# Substitutions in a nanobody modeled against mitochondrial Hsp10

Target, the mitochondrial 10 kDa heat shock protein: MAAVKRFRPLLDRVLVQRLSPETKTKSGLVIPEKAQEKVNEAKVVAVGAGGRNKGGEVVPVSVTIGDTVLVPEYGGTKLKFDDEDYVLLRDGDILGTFNS

Starting nanobody (VHH): QVQLQESGGGLVQAGGSLRLSCAASGSKSGFSIMGWYRQAPGKEREFVAGITIVEKTKYADSVKGRFTISRDNAKNTVYLQMNSLKPEDTAVYYCAVSDFFAPSLSALDPDDFAYWGQGTQVTVSS

Predicted complex (target, then binder):
């Protein structure tokens, strides 16, 4: 019965969910865990309003909700919602975007 | 200056179908939650369907199995496919969006949505 938490990242923080590695071929054969690719691609699921520059102005984050991004292998704060893992990162730690 | 533009409403005979669209613009950050509400004359606005950025969905019991919500994140657009329409579905349909993240849609209410469209009329004749 616990209420689902509503989350808004503060400042230049970005919440992402890493994409799942493929565990099966398209034909349904199971890919052994050793052969599975590490996934450093993630979907942006929430963004903060932006950090502040030296002049006090808000600088919006560089990504948009729904983007697929490249993220570092380690770092950020791990969060769990409904038994799924998410990572909270700073905008500056995101390495790039795909197909923007 | 978030703007929501609804389209696809109109008059349809019972048993027919309509597809509503709502394009959202003016947000640099995009939207985590998108949904549809409706308001029939003399009634309070009621939830119809919602969808999260992780594609979790929720439907009002009165529309389950007949309506399907979907979204196109590249276009910042939410859709409502309405099949097997009944006269009781006659209402003004409003799209709504919010930028907070939630993994599911349980316990949503209208106050959770930051932005609303102006509404599109759907009329189902018997």

Residues are numbered sequentially along each chain, not by an antibody scheme. All structures here are computed, so every effect on binding is a prediction rather than a measurement.

The target site combines strand residues, including L15, V45, F81 and Y86, with loops that carry the basic K5–R8 segment, T64, I65 and D82. The nanobody's CDR1 hydrogen-bonds to target T64 and I65, and I53 in CDR2 rests on target V45, I65 and G66. CDR3 runs along the basic segment and sets F101 against the nonpolar strand residues. The starting sequence is the initial lead.

## 1. S29R/F100M/S104D/A107D

In the nanobody, S29 pairs backbones with target I65, F100 lies against target R6 and R8, S104 grazes target V4 and D82, and A107 has a backbone hydrogen bond to target R6.

Predicted affinity rises, and this candidate becomes the current lead. R29 keeps the backbone pairing and adds packing on target V47 and A49, M100 retains both arginine contacts, and D107 forms a salt bridge with target K5. These gains plausibly outweigh the like charges now adjacent, R29 near target R8 and D104 near target D82.

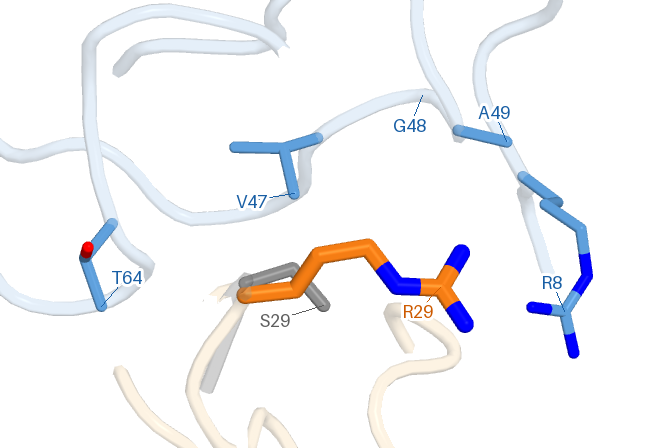
S29R near target R8, V47, G48, A49 and T64, with the old side chain gray, the new one orange and target residues blue. Dashes in these pictures mark polar contacts in a single prediction; the text follows the consensus of the predictions, so the two can differ.

## 2. D99P/P103L/S106D/L108I

D99 forms a salt bridge with target R8, and P103 rests on target F81. S106 and L108 only skim the basic segment.

This candidate is a much poorer predicted binder. L103 adds packing and a backbone hydrogen bond with target K5, but P99 loses the salt bridge, and D106 and I108 make little contact. Proline at 99 may distort CDR3, though its effect is not isolated.

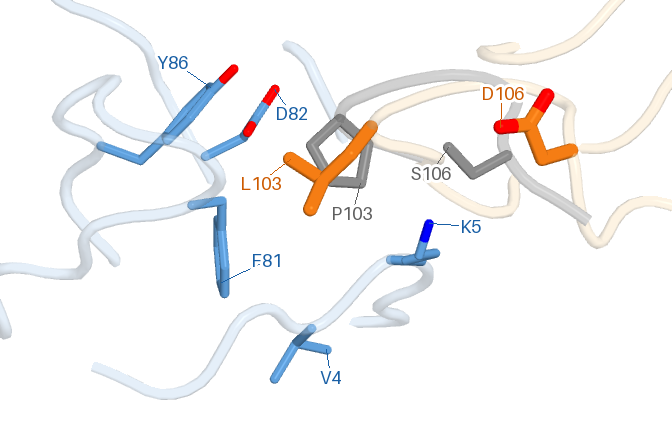
P103L and S106D beside target V4, K5, F81, D82 and Y86.

## 3. G30P/F31I

Both CDR1 residues sit lightly on target I65, and G30 also brushes target T64.

Predicted affinity falls sharply, and the model finds no reliable placement for the nanobody. Glycine allows backbone angles that proline cannot adopt, so the loop may lose the shape that presents R29 to the target.

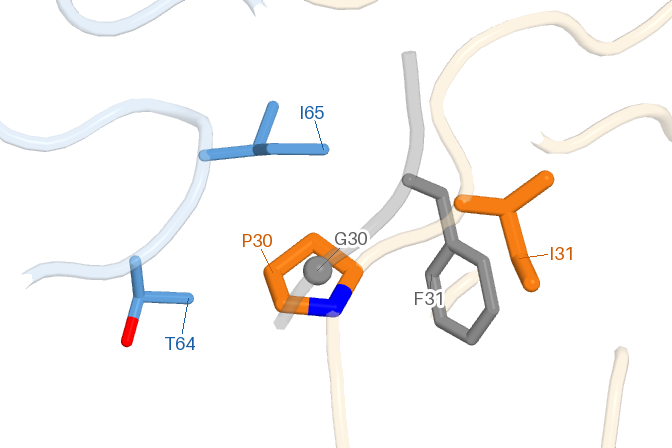
G30P and F31I beside target T64 and I65.

## 4. S106G/D107S

S106 lies at the edge of target K5 and R6, while D107 forms a salt bridge with that lysine.

The pair is predicted to be harmful. G106 has no consistent target contact, and S107 only grazes K5 and R6. Losing the charge pair is a likely cause, perhaps compounded by glycine loosening the loop.

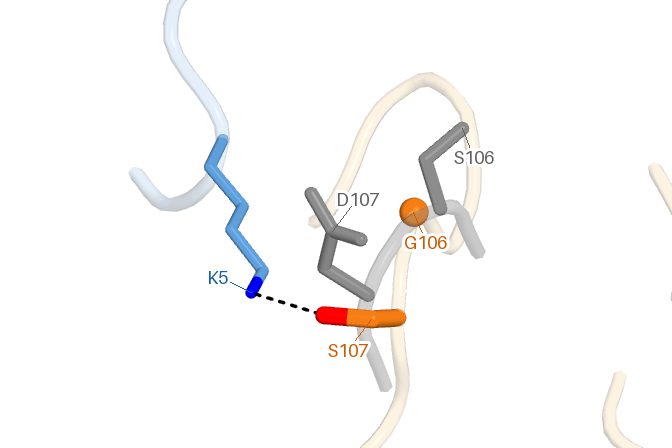
D107S and S106G near target K5.

## 5. S32G/I53R/D104N

S32 contacts target I65, I53 covers target V45, I65 and G66, and D104 sits near the like charge of target D82.

The candidate underperforms badly in silico, with no dependable binding mode. Arginine at 53 would bring a charge onto a nonpolar patch, which could outweigh any relief from neutralizing D104.

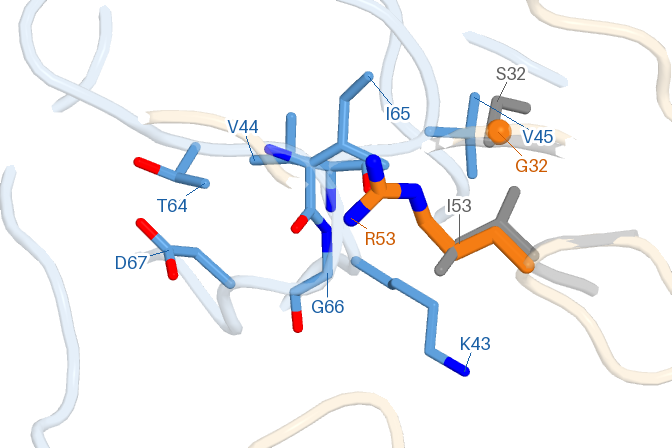
I53R and S32G, overlaid on the earlier design's pose, with target K43–V45 and T64–D67.

## 6. K28Y/S32N/F101L/D112Y

K28 makes a backbone hydrogen bond to target T64, and S32 contacts target I65. F101 pairs backbones with target F7 and packs against F7, L15, V45, A46, F81 and Y86. D112 forms a salt bridge with target R6.

Predicted affinity is lower. N32 gains a hydrogen bond to the target V45 backbone, and L101 keeps phenylalanine's contacts except A46. However, Y28 loses its hydrogen bond, Y112 only packs on target R6, and D107 loses its bridge to target K5. Weaker charge pairing may explain much of the drop.

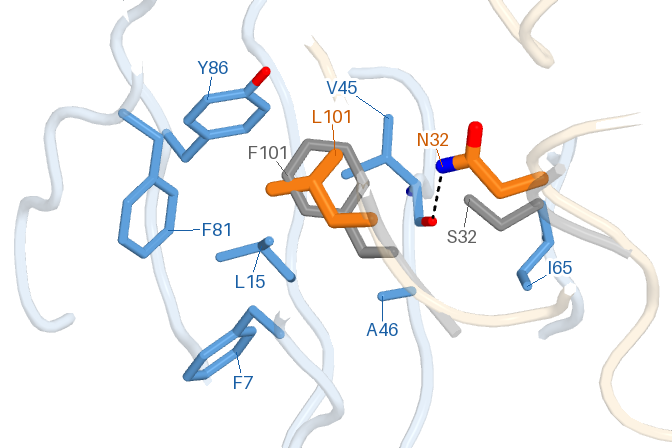
F101L and S32N among target F7, L15, V45, A46, I65, F81 and Y86.

## 7. V54R/K56H

In CDR2, V54 makes glancing contact with target Q17, V45 and Y86. K56 forms salt bridges with target D82 and E84.

Predicted affinity drops steeply, and the complex cannot be modeled with confidence. Histidine is shorter than lysine and mostly neutral, so it probably cannot sustain those bridges. Arginine may also be too large for position 54.

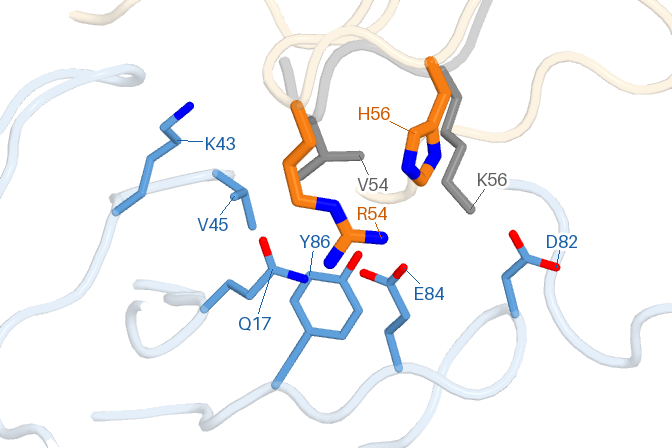
V54R and K56H, overlaid on the earlier design's pose, with target Q17, K43, V45, D82, E84 and Y86.

## 8. P103Y/S106L

P103 sits against target F81, and S106 has only marginal contact with target K5 and R6.

The result is a poorer predicted binder. Y103 reaches target V4, K5, F81 and D82 and pairs backbones with K5, while L106 stays peripheral and D112 stops packing on target R6. The added contacts do not explain the decline, but proline's rigidity may matter more than a larger surface.

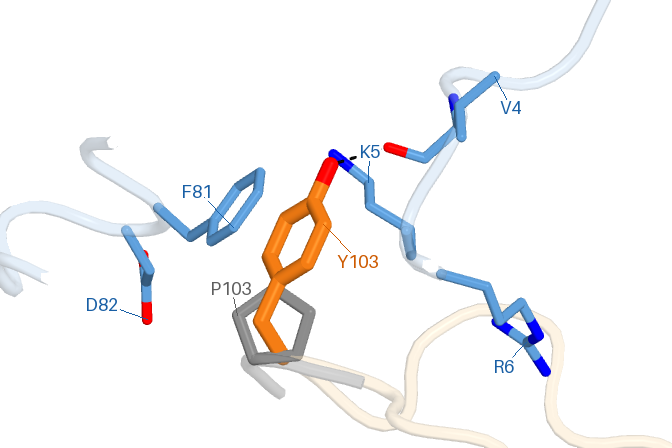
P103Y among target V4, K5, R6, F81 and D82.

## 9. K28R/D112E/A114D

K28 hydrogen-bonds through its backbone to target T64, D112 pairs with target R6, and A114 has no persistent target contact.

This candidate outperforms the current lead in silico and replaces it. R28 keeps its hydrogen bond and reaches target P60, E112 preserves the salt bridge, and D114 adds one to target R8. D104 and S106 also gain backbone hydrogen bonds to target R6. Closer charge matching along the basic segment is a plausible reason, although no substitution is tested alone.

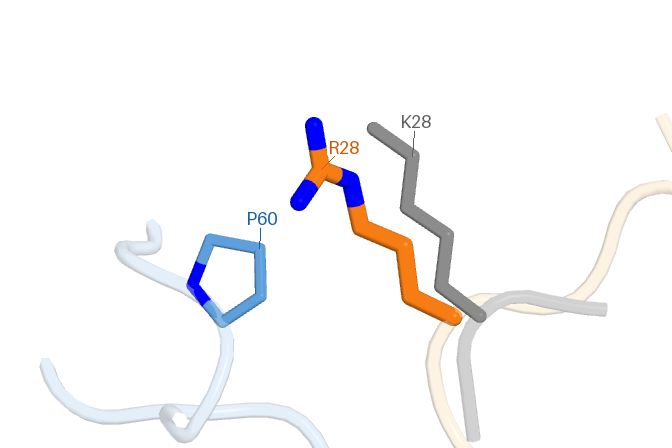
K28R beside target P60.

## 10. D99Y/A102L

D99 forms a salt bridge with target R8, and A102 lies against target R6.

Predicted affinity is higher, so both substitutions enter the current lead. Y99 only brushes target R8 and A46, whereas L102 packs along both K5 and R6, whose long side chains offer nonpolar surface. E112 gains a backbone hydrogen bond to target R8, and R29 no longer sits close to that like charge. F101 and P103 lose packing on target F7 and K5, respectively. The bridge from 99 appears dispensable here, perhaps because D114 also pairs with R8.

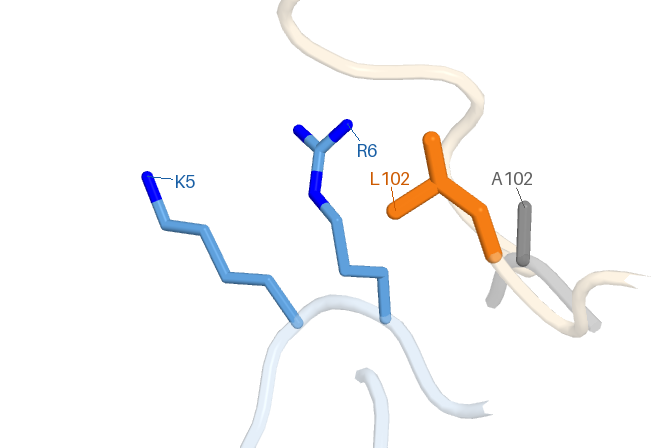
A102L against target K5 and R6.

## 11. R29I/P103Y/D104Y/D107Y

R29 now hydrogen-bonds to the backbone of target V47 and G48, packs on V47 and A49, and pairs backbones with I65. P103 contacts target F81. D104 and D107 have only light contacts in this lead, with target D82 and with K5 and R6, respectively.

The set is predicted to be very harmful, and no convincing complex emerges. Isoleucine cannot donate side-chain hydrogen bonds, and three added tyrosines may crowd CDR3.

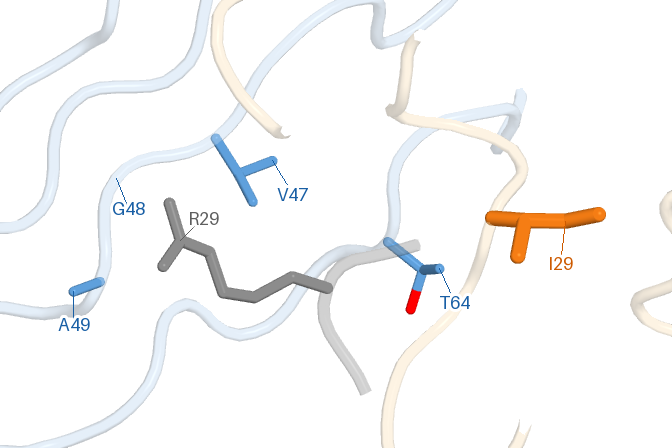
R29I, overlaid on the earlier design's pose, with target V47, G48, A49 and T64.

## 12. R28T/R29V/G30L/F101L

R28, R29 and G30 run along target T64 and I65, with R29 extending to V47–A49. F101 covers target L15, V45, F81 and Y86.

Predicted affinity is far lower, and the nanobody's position is unresolved. Leucine at 101 still allowed a modeled complex in candidate 6, so suspicion falls more on CDR1, which loses both arginines and its glycine.

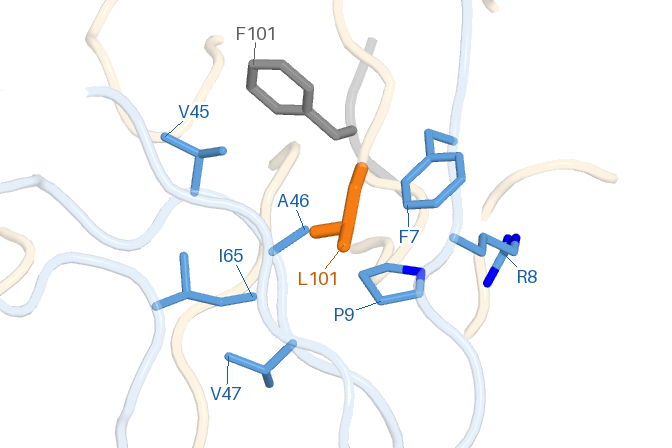
F101L, overlaid on the earlier design's pose, with target F7–P9, V45–V47 and I65.

## 13. G30R/F101M/P103F/S106D

G30 skims target T64 and I65, F101 and P103 share target F81, and S106 makes a backbone hydrogen bond to target R6.

This is a far poorer predicted binder, without a trustworthy bound arrangement. Replacing both glycine and proline could reshape two loops, while methionine lacks the flat ring that F101 lays on the nonpolar patch.

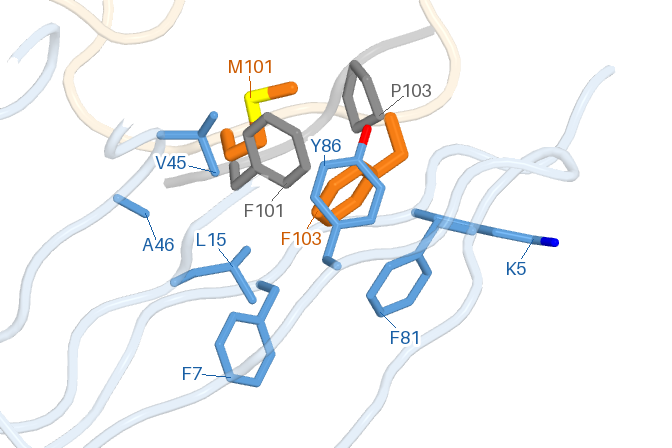
F101M and P103F with target K5, F7, L15, V45, A46, F81 and Y86.

## 14. S32A/M100T

S32 hydrogen-bonds to the backbone of target V45, and M100 lies along target R6 and R8.

Predicted affinity falls substantially. A32 has no hydroxyl to make that bond, and T100 trades packing on target R8 for a hydrogen bond. R29 gains contact with target G48, but L102 loses target K5, and S106 and E112 lose their backbone bonds to the target arginines. The shorter, branched threonine may unsettle the neighboring CDR3 contacts.

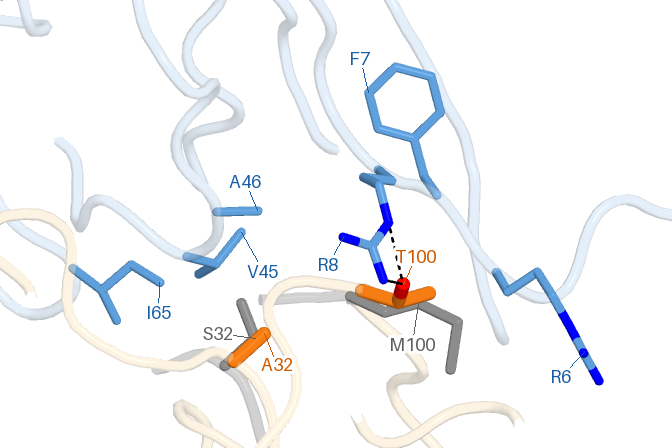
M100T and S32A with target R6–R8, V45, A46 and I65.

## 15. I53M/F101V

I53 covers target V45, I65 and G66 and makes a backbone hydrogen bond to K43. F101 meets target V45 too, along with L15, F81 and Y86.

The candidate underperforms by a wide margin in silico and yields no reliable docking. Both replacements are nonpolar, which suggests that shape matters: valine is probably too short to span the patch, and methionine is more flexible than isoleucine.

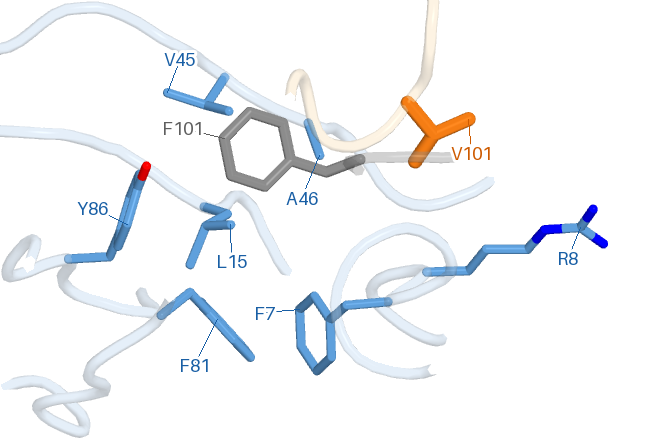
F101V with target F7, R8, L15, V45, A46, F81 and Y86.

## 16. R29I/M100I/L102V

R29 links CDR1 to target V47–A49 and I65. M100 and L102 together cover target K5, R6 and R8.

These substitutions are predicted to be strongly harmful, leaving the binding mode uncertain. Each introduces a β-branched side chain with less reach, and I29 also lacks arginine's hydrogen-bond donors. Any of them could contribute.

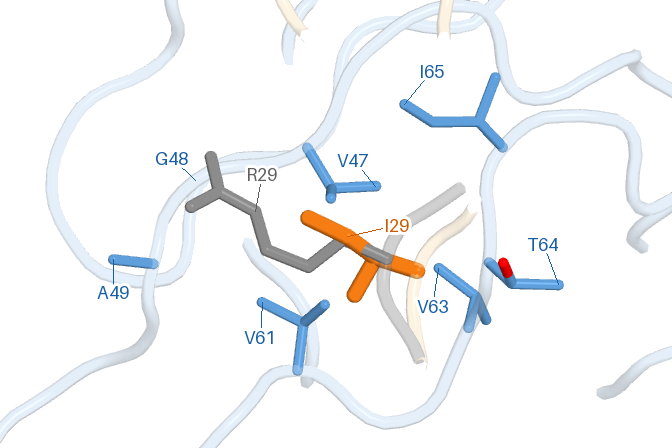
R29I with target V47–A49, V61 and V63–I65.

## 17. R29E/L102M

R29 donates hydrogen bonds to the backbone of target V47 and G48, and L102 rests on target K5 and R6.

Predicted affinity falls. E29 merely grazes target T64, and M102 keeps only R6. R28 and S32 lose their hydrogen bonds, and M100 loses target R8, despite new contacts from G30, P103 and S106. Glutamate cannot donate to backbone carbonyls, so CDR1 probably slips from its position.

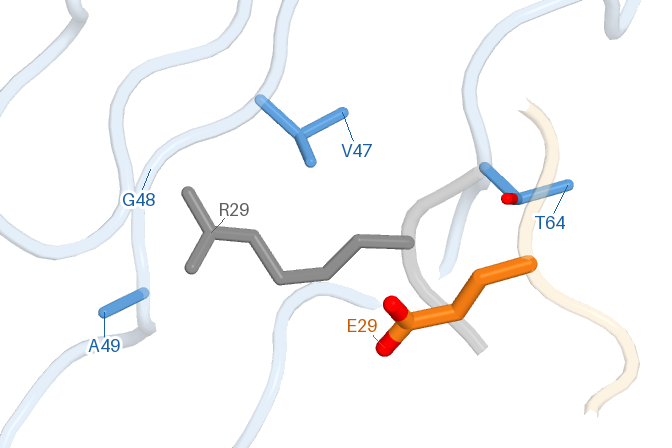
R29E near target V47, G48, A49 and T64.

## 18. P103N/D114P

P103 lies on target F81, and D114 forms a salt bridge with target R8.

Predicted affinity is much lower, and no well-defined complex results. The pair removes a nonpolar contact and an acidic partner for R8. Shifting a proline from one part of CDR3 to another may also alter the loop's shape.

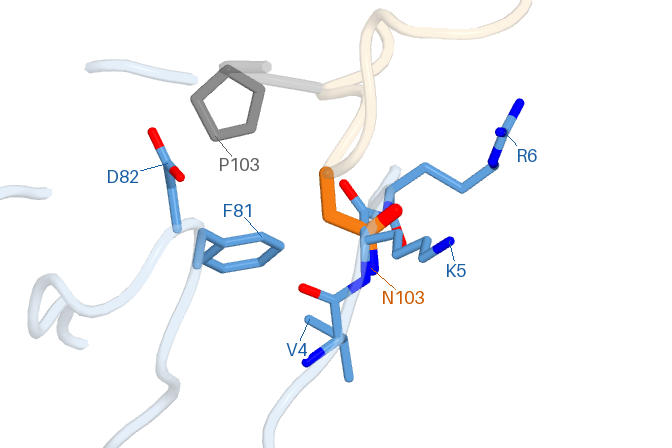
P103N, overlaid on the earlier design's pose, with target V4, K5, R6, F81 and D82.

## 19. V54I/M100I

V54 lightly contacts target Q17, V45 and Y86, while M100 spans target R6 and R8.

The candidate underperforms the current lead in silico. I54 adds no contact, and I100 holds only target R8. P103 gains packing on target D82, but K56 loses its bridge to that residue, L102 loses target K5, and S106 loses its bond to target R6. As with threonine, β-branching at 100 may disturb the fit along the basic segment.

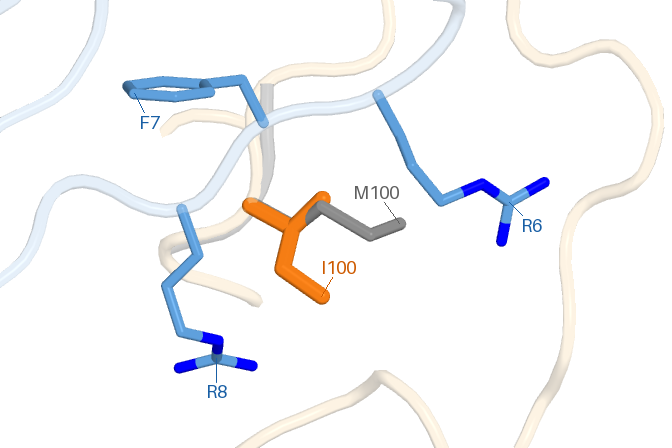
M100I beside target R6, F7 and R8.

## The best design and what the target favors

Candidate 10 is the best design overall: QVQLQESGGGLVQAGGSLRLSCAASGSRRGFSIMGWYRQAPGKEREFVAGITIVEKTKYADSVKGRFTISRDNAKNTVYLQMNSLKPEDTAVYYCAVSYMFLPDLSDLDPDEFDYWGQGTQVTVSS

It carries K28R/S29R/D99Y/F100M/A102L/S104D/A107D/D112E/A114D. It is a far better predicted binder than the starting nanobody, and its interface is modeled with confidence.

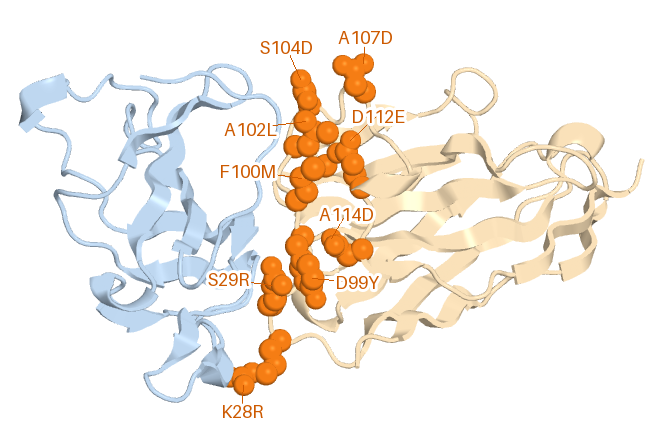
The final complex, with the target pale blue, the nanobody pale orange and side chains that differ from the start as orange spheres.

Because substitutions came in groups, the preferences at individual positions are inferences. On the target's nonpolar surface, the predictions favor a large hydrophobic side chain at nanobody position 101, best represented by phenylalanine, covering L15, V45, F81 and Y86 while its backbone pairs with F7. Nanobody I53 and P103 flank this contact.

Along target K5, R6 and R8, they favor both packing and opposite charge. Nanobody M100 and L102 lie against the long side chains, E112 and D114 form salt bridges, and S98 and S106 add hydrogen bonds. Across the site, nanobody K56 supplies a positive partner for target D82.

The target's exposed backbone at V45, V47 and G48 appears to want hydrogen-bond donors, provided by nanobody S32 and R29. The backbones of nanobody R28 and R29 secure target T64 and I65.

The predictions argue against acidic or β-branched residues at 29, β-branching at 100, a small side chain at 101, a charge at 53, and removing acidic partners from the target's basic segment without a replacement. They also favor keeping G30 and P103 and avoiding new prolines in the contact loops.